# Side-chain replacements in a minibinder against a Thalassotalea DUF7793 protein

The starting design was a 64-residue minibinder with a long N-terminal loop followed by two helices, which were joined by a second loop. It had no reliable placement on its target, a DUF7793 domain-containing protein from Thalassotalea. All structures and effects on binding were predicted by computer, and none was measured.

Target sequence (possibly one domain of the protein): MIQNQHGCVHIECQGNIIIATLTGAFNDLGANTYAQGVEKVVESFHENKYAILVDNTKLEGGTPEAYQIVEQHNQWLNSTSLVAKAFVVRSEVTTNLIKSLSPSVNQQTTKSFNEKSEAMKWLQTLLK

Starting binder sequence: QVEYYLFKRPEKLLAPNPAALREQVRLALEFLRKAGITVETFSSPEAKEEFREYVAEYRAVLAQ

Co-folded model of the target and the binder:
């Protein structure tokens, strides 16, 4: 049986900052779209330092399989030149759930923000 | 096969009938229990309260 993708992913870059916007609830196909999309951009940076901003303000959760893919993705990121990851959220529950279901995030330098502009400033400071 | 979501609001869950909705909710609660995710998983008081609210909403669906 073929499943439809749940969850919408938008990825853009500003310099060496990857900005991913996640909307809706994610199944495994949606989580793969997010992970592969980010990893493709990371590969284009080669060995250069980079950062990620993840805008989770419209994220509505995910299936258990989606969280497994996010954990595999974070394991992969931990072998790259990632300097820091900012989460933009409306609620700390979103970030705490991600950290609980993806323990590999704990090896990353991360911070949560309510405002995208503050997250961008923080990442820009760390990339200097 | 029944897809189920962790922490999606119950009114936003898509199901073809009430029994299917209850099964989605049951599977989500069972996953949390098996994974050891409880209120103690969350460190801030605000996150703990939000988690309690999500679980209460899911349990209310099962009580229908």

Each mutant was made from, and compared with, the best design up to that point, termed the incumbent.

## 1. F51I

Predicted binding was essentially unchanged by F51I. The replacement exchanged an aromatic ring in the binder's second helix for a smaller, branched side chain that was still hydrophobic. Neither version docked convincingly, so no contacts could be compared. The starting design remained the incumbent.

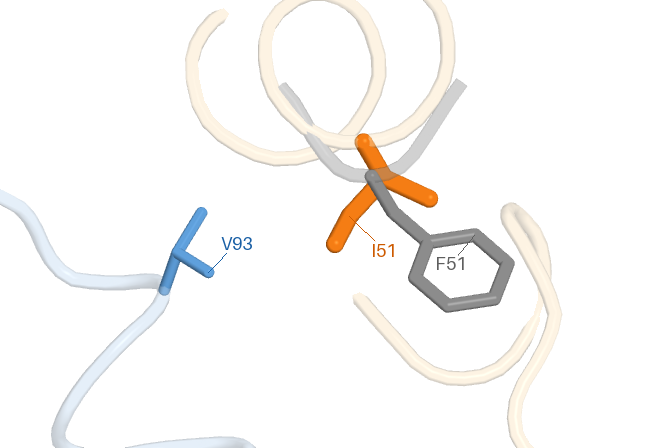
F51I near target Val93, with the old side chain in gray, the new one in orange and target residues in blue. Throughout, dashed lines are the polar contacts of just the one model drawn; the discussion ignores those that don't recur across predictions.

## 2. F31K

F31K was expected to hurt binding and was not kept. It put a flexible, charged lysine in place of a phenylalanine in the first helix. The loss of hydrophobic surface may have mattered, but with both binding modes uncertain, no contact could account for the result.

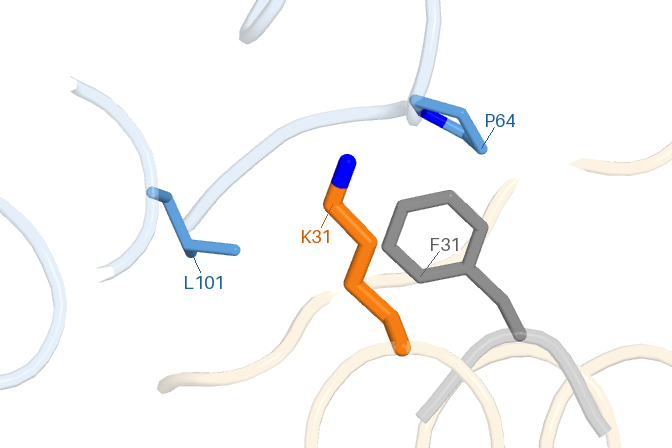
F31K with target Pro64 and Leu101.

## 3. Y4F+Y5T+K8A+T41Y

The mutant Y4F+Y5T+K8A+T41Y scored below the incumbent in predicted binding and was dropped. The N-terminal loop lost a hydroxyl at position 4, an aromatic ring at 5 and a charge at 8, while the loop between the helices gained a ring. Placement remained unresolved, and the four effects could not be separated.

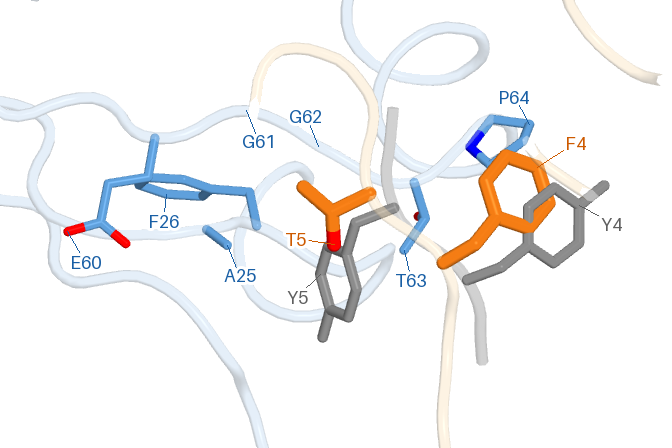
Y4F and Y5T with target Ala25, Phe26 and the stretch from Glu60 to Pro64.

## 4. K12L+I37M+T41I+E50S

With K12L+I37M+T41I+E50S, predicted binding was reduced. Together these replacements removed two charges, added hydrophobic side chains to both loops and made position 37 more flexible. They produced no well-defined complex from which to draw an explanation, and the starting design was retained.

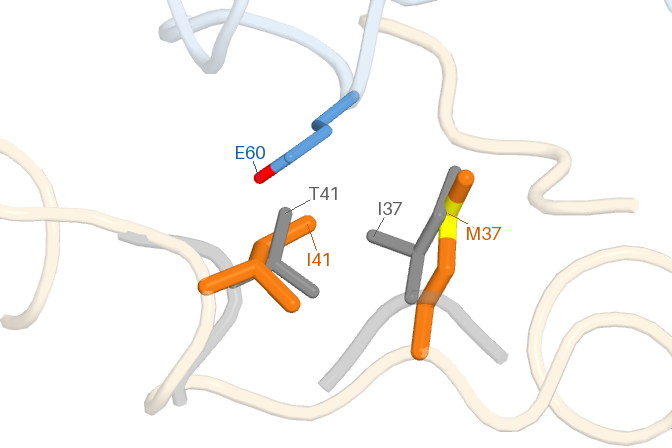
I37M and T41I with target Glu60, the old binder superimposed on the new pose.

## 5. L6V

L6V was predicted to boost binding greatly, and the mutant became the incumbent. The binder now adopted a defined position, in which Val6 of its N-terminal loop formed a main-chain hydrogen bond with the backbone of target Gly62 and lay against target Pro64.

Valine is shorter than leucine and branches at the β-carbon, which favors an extended backbone. It may therefore have helped the loop line up with the target's exposed main chain while still offering a nonpolar surface to the proline.

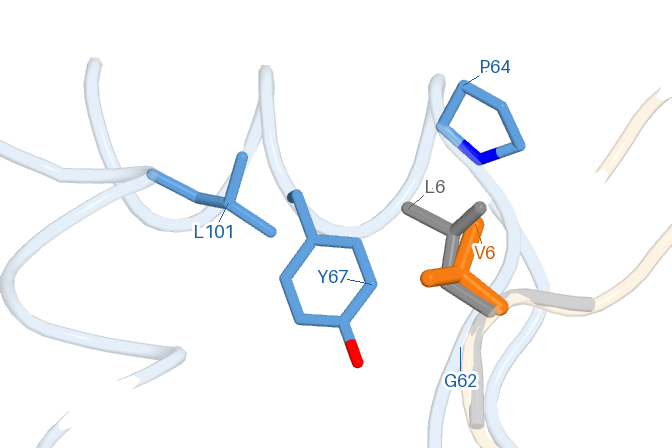
L6V with target Gly62, Pro64, Tyr67 and Leu101.

## 6. Y5M

The Y5M mutant was expected to be a much weaker binder. In the incumbent, binder Tyr5 donated or accepted a hydrogen bond at target His6 and rested on target Ala25, Gly62 and Thr63. With methionine, the defined pose disappeared. A flat ring suits a surface of such small residues, and methionine supplies neither the ring nor the hydroxyl, which probably explains the loss. Tyr5 was retained.

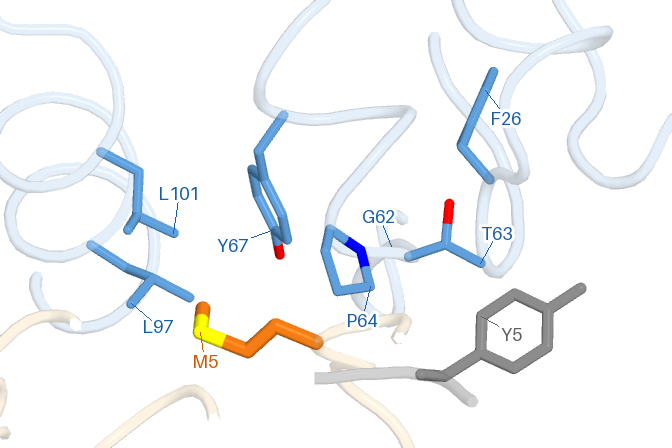
Y5M superimposed on the incumbent's pose, with target residues including Phe26, Gly62 and Thr63.

## 7. F42D

Predicted binding fell sharply with F42D. Binder Phe42, in the loop between the helices, had covered Val93 and Asn96 on a target helix, whereas the aspartate mutant could not be placed reliably. A short carboxylate covers little surface and is costly to remove from water, so it was probably a poor partner for this patch. The replacement was rejected.

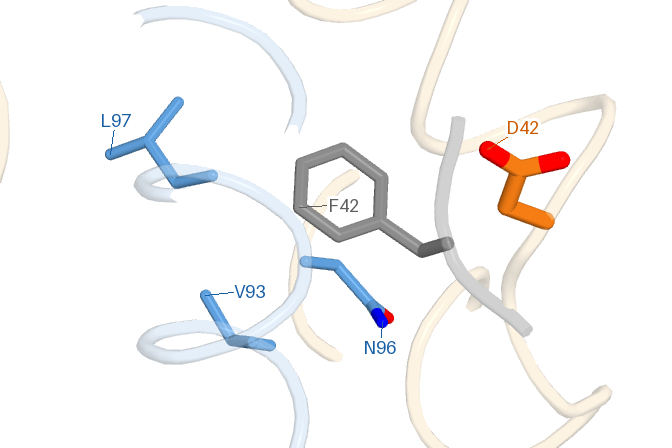
F42D superimposed on the incumbent's pose, with target Val93, Asn96 and Leu97.

## 8. I37Y

I37Y was predicted to diminish binding severely and was discarded. Binder Ile37, in the same loop, had nestled against target Leu97 and Leu101, and no clear binding mode survived its replacement. The two leucines presumably accommodated a compact aliphatic group more readily than a long, rigid ring with a polar tip.

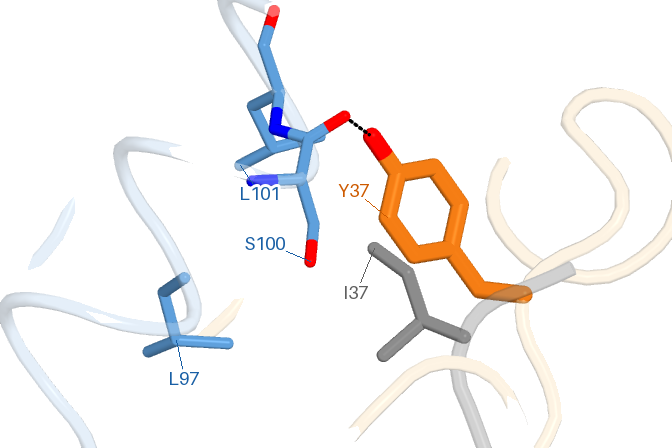
I37Y with target Leu97, Ser100 and Leu101.

## 9. V2P

V2P was expected to help binding and was carried forward alongside L6V. Neither valine nor proline at this position near the binder's N-terminus touched the target consistently. Further along the loop, however, binder Val6 gained a hydrogen bond from its backbone to target Tyr67 and also came to rest against that residue. Proline restricts backbone rotation, so it may have acted indirectly by settling the loop.

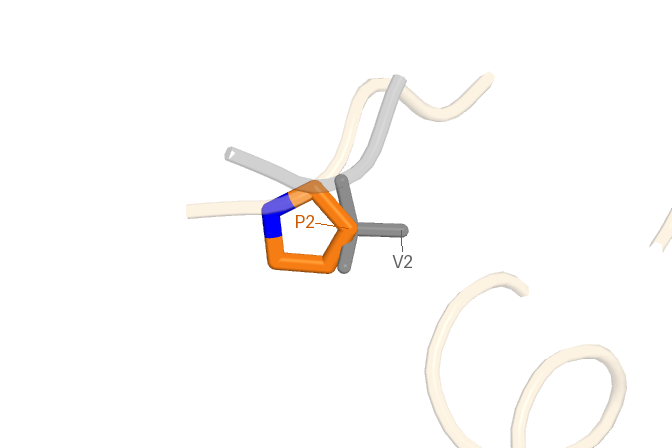
V2P, with no target residue close enough to be drawn.

## 10. E3K

E3K left predicted binding about where it was. Binder Glu3 had formed a hydrogen bond with target Gln3 and touched target Thr63, but it also lay close to the like-charged target Asp28. Lysine turned that repulsion into a salt bridge while giving up the other two contacts. The gain and the losses may have canceled, particularly as ion pairs exposed to water often contribute little. The incumbent kept Glu3.

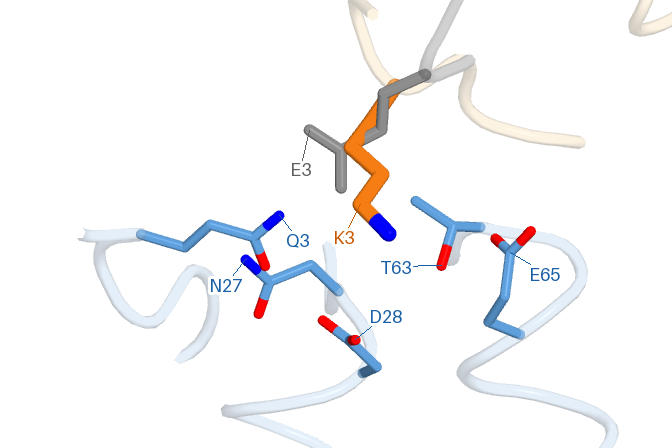
E3K with target residues including Gln3, Asp28 and Thr63.

## 11. Q24M

The Q24M mutant scored far below the incumbent in predicted binding and was set aside. Gln24, in the binder's first helix, had made no persistent contact with the target, yet methionine there left the complex poorly defined. The contacts did not explain this, although the polar amide may have had a role within the binder itself.

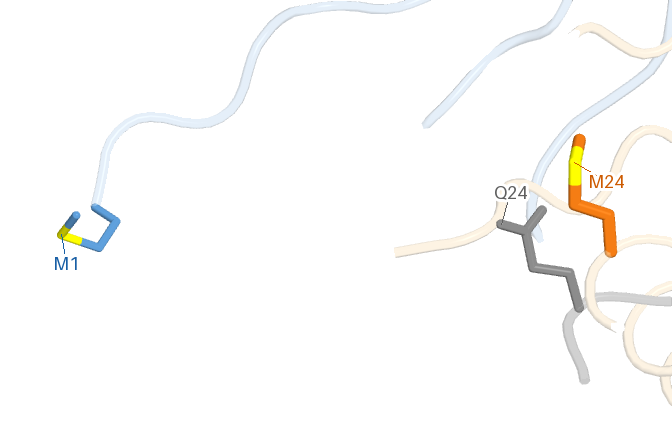
Q24M with target Met1.

## 12. Y4W+F7K+L14Q+E50N

Combining Y4W+F7K+L14Q+E50N greatly reduced predicted binding, and none of the four was kept. In the incumbent, binder Tyr4 lay on target Pro64 and binder Phe7 on target Leu97. Binder Glu50, in the second helix, was hydrogen-bonded to target Ser91 and touched target Val93, while binder Leu14 had no lasting partner on the target.

The mutant had no dependable pose. A charge facing Leu97 and a larger ring beside Pro64 were both plausible liabilities, but neither was isolated here.

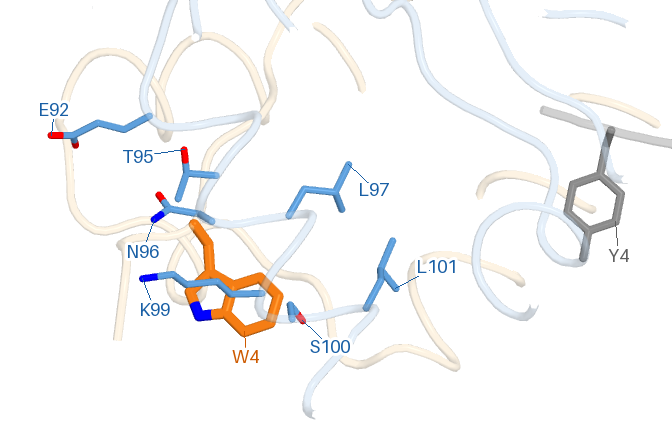
Y4W superimposed on the incumbent's pose, with target residues including Asn96, Leu97, Ser100 and Leu101.

## 13. Y4R

Y4R alone was expected to hurt binding badly. It removed the ring that binder Tyr4 had set against target Pro64, and the docked arrangement was lost with it. Aromatic faces pair well with proline rings, an interaction that a flexible, charged arginine probably could not replace. The earlier phenylalanine and tryptophan at this position had come with other replacements, so their individual suitability remained unknown. Tyr4 stayed.

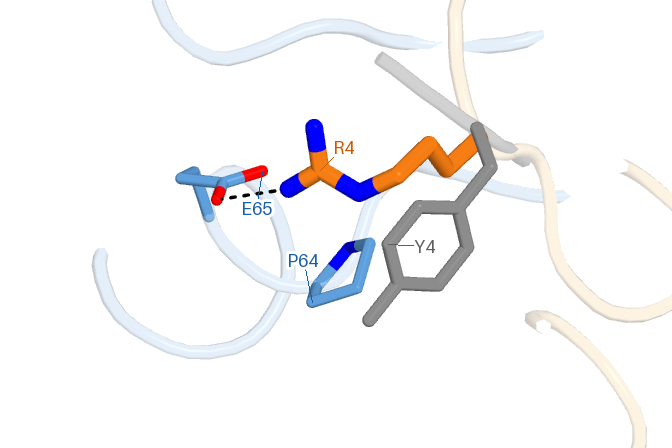
Y4R with target Pro64 and Glu65.

## 14. F7L

F7L made no appreciable difference to predicted binding. Binder Leu7 lay against target Leu97 as the phenylalanine had, although the neighboring binder Val6 lost its backbone hydrogen bond to target Tyr67. This suggested that position 7 could be served by a sizable hydrophobic group, aromatic or not. The incumbent kept Phe7.

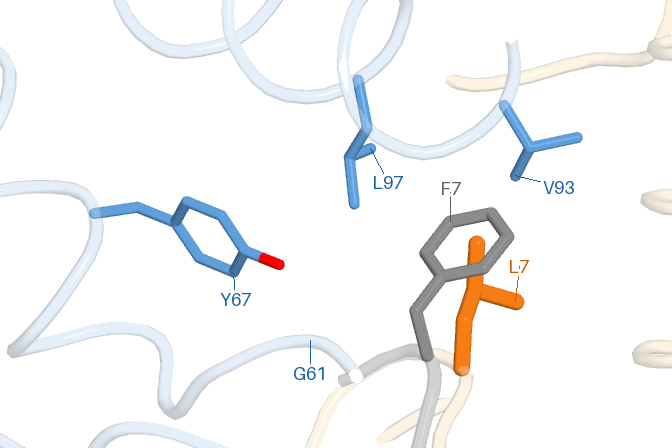
F7L with target Gly61, Tyr67, Val93 and Leu97.

## 15. E3T+Y4W+K8R+I37M

The mutant E3T+Y4W+K8R+I37M was expected to be a far weaker binder and was not adopted. It altered four contacting residues at once: binder Glu3 beside target Gln3, Asp28 and Thr63, Tyr4 on target Pro64, Lys8 on target Ala25, and Ile37 on target Leu101. No credible placement remained. Tryptophan at 4 and methionine at 37 had each appeared in an earlier combination with reduced predicted binding, which cast suspicion on them without establishing either as the cause.

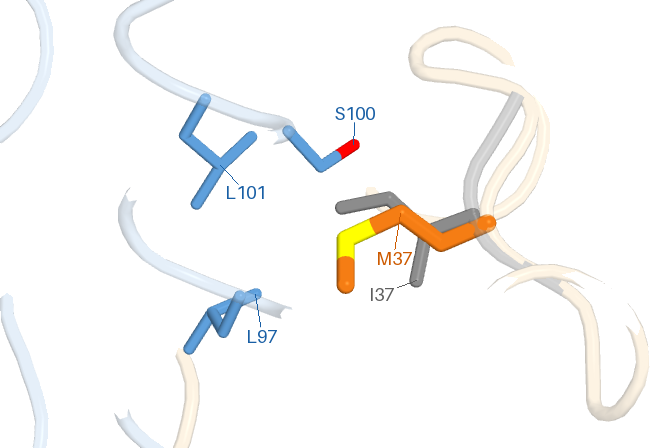
I37M superimposed on the incumbent's pose, with target Leu97, Ser100 and Leu101.

## 16. E3K+L14K+P16K+E50Y

Predicted binding was greatly improved by E3K+L14K+P16K+E50Y, and all four replacements entered the incumbent. Binder Tyr50 lacked the glutamate's hydrogen bond to target Ser91 but covered both Val93 and Leu97 of the target. Binder Lys3 only grazed target Gln3 and Asp28, and positions 14 and 16 made no sustained target contact before or after.

The surrounding interface also shifted. Binder Phe7 reached target Leu101, Ile37 reached target Ser100, and Phe42 traded target Val93 for Leu97. Binder Val6 no longer leaned on target Tyr67, and binder Ser43 lost a backbone hydrogen bond to target Asn96.

Fuller coverage of the hydrophobic target helix was a plausible source of the gain, with Tyr50 its most direct contributor. E3K had been neutral alone, but the other three were not tested singly, so no one replacement could be credited.

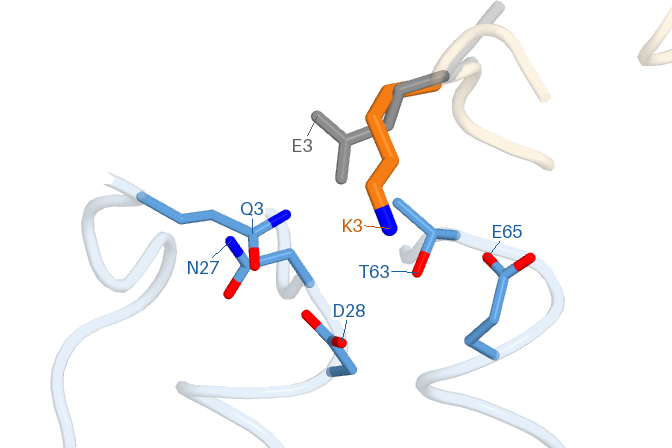
E3K with target residues including Gln3, Asp28 and Thr63.

## 17. L62A

L62A was predicted to diminish binding substantially and was rejected. Position 62, near the end of the binder's second helix, had no regular contact with the target as either leucine or alanine, so the interface offered no explanation. The larger side chain may have supported the binder's own fold.

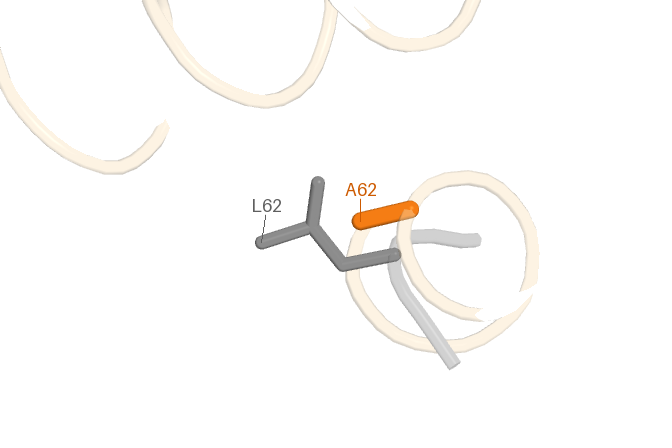
L62A, with no target residue near enough to be shown.

## Final design and what the target favors

The best design was the mutant from section 16, which carried V2P+E3K+L6V+L14K+P16K+E50Y. It had a confidently modelled interface and was expected to be a much stronger binder than the starting design.

Final binder sequence: QPKYYVFKRPEKLKAKNPAALREQVRLALEFLRKAGITVETFSSPEAKEYFREYVAEYRAVLAQ

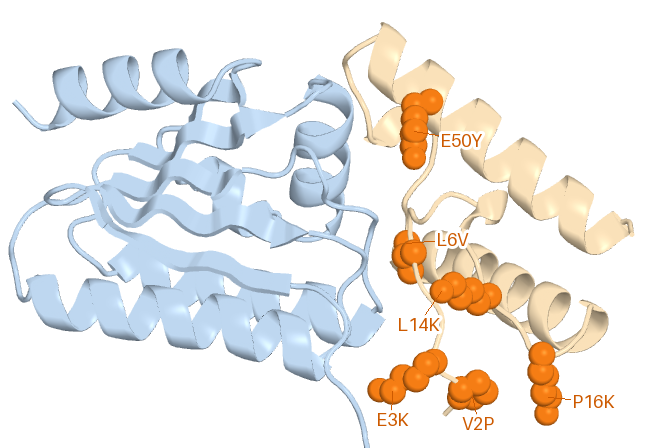
The whole final complex, with the target in pale blue, the binder in pale orange and side chains that differ from the start as orange spheres.

The predictions favored a binder that engaged two parts of the target. The first, spanning Glu60 to Tyr67 together with His6 and Ala25, was met by the binder's N-terminal loop. It favored an aromatic ring at position 4 against Pro64, a tyrosine at 5 to cover Ala25, Gly62 and Thr63 and bond to His6, and a small branched valine at 6 whose backbone bonded to Gly62 and Tyr67. Binder Lys8 touched target Ala25 and binder Lys12 formed a salt bridge with target Glu60, although neither was tested alone.

The second part, the target's helical face from Val93 to Leu101, favored hydrophobic cover. The binder supplied phenylalanine at 7 (where leucine was tolerated), a compact isoleucine at 37, phenylalanine at 42 and tyrosine at 50, with Ala47 against target Asn96. Binder Phe31 linked the two parts by touching target Pro64 and Leu101.

The predictions argued against charged side chains in place of the rings at binder positions 4, 31 and 42, against methionine at 5, and against a bulky tyrosine at 37. A salt bridge to target Asp28 brought no evident gain by itself. Positions outside the interface also called for care, since predicted binding favored proline at 2 and the retention of Gln24 and Leu62.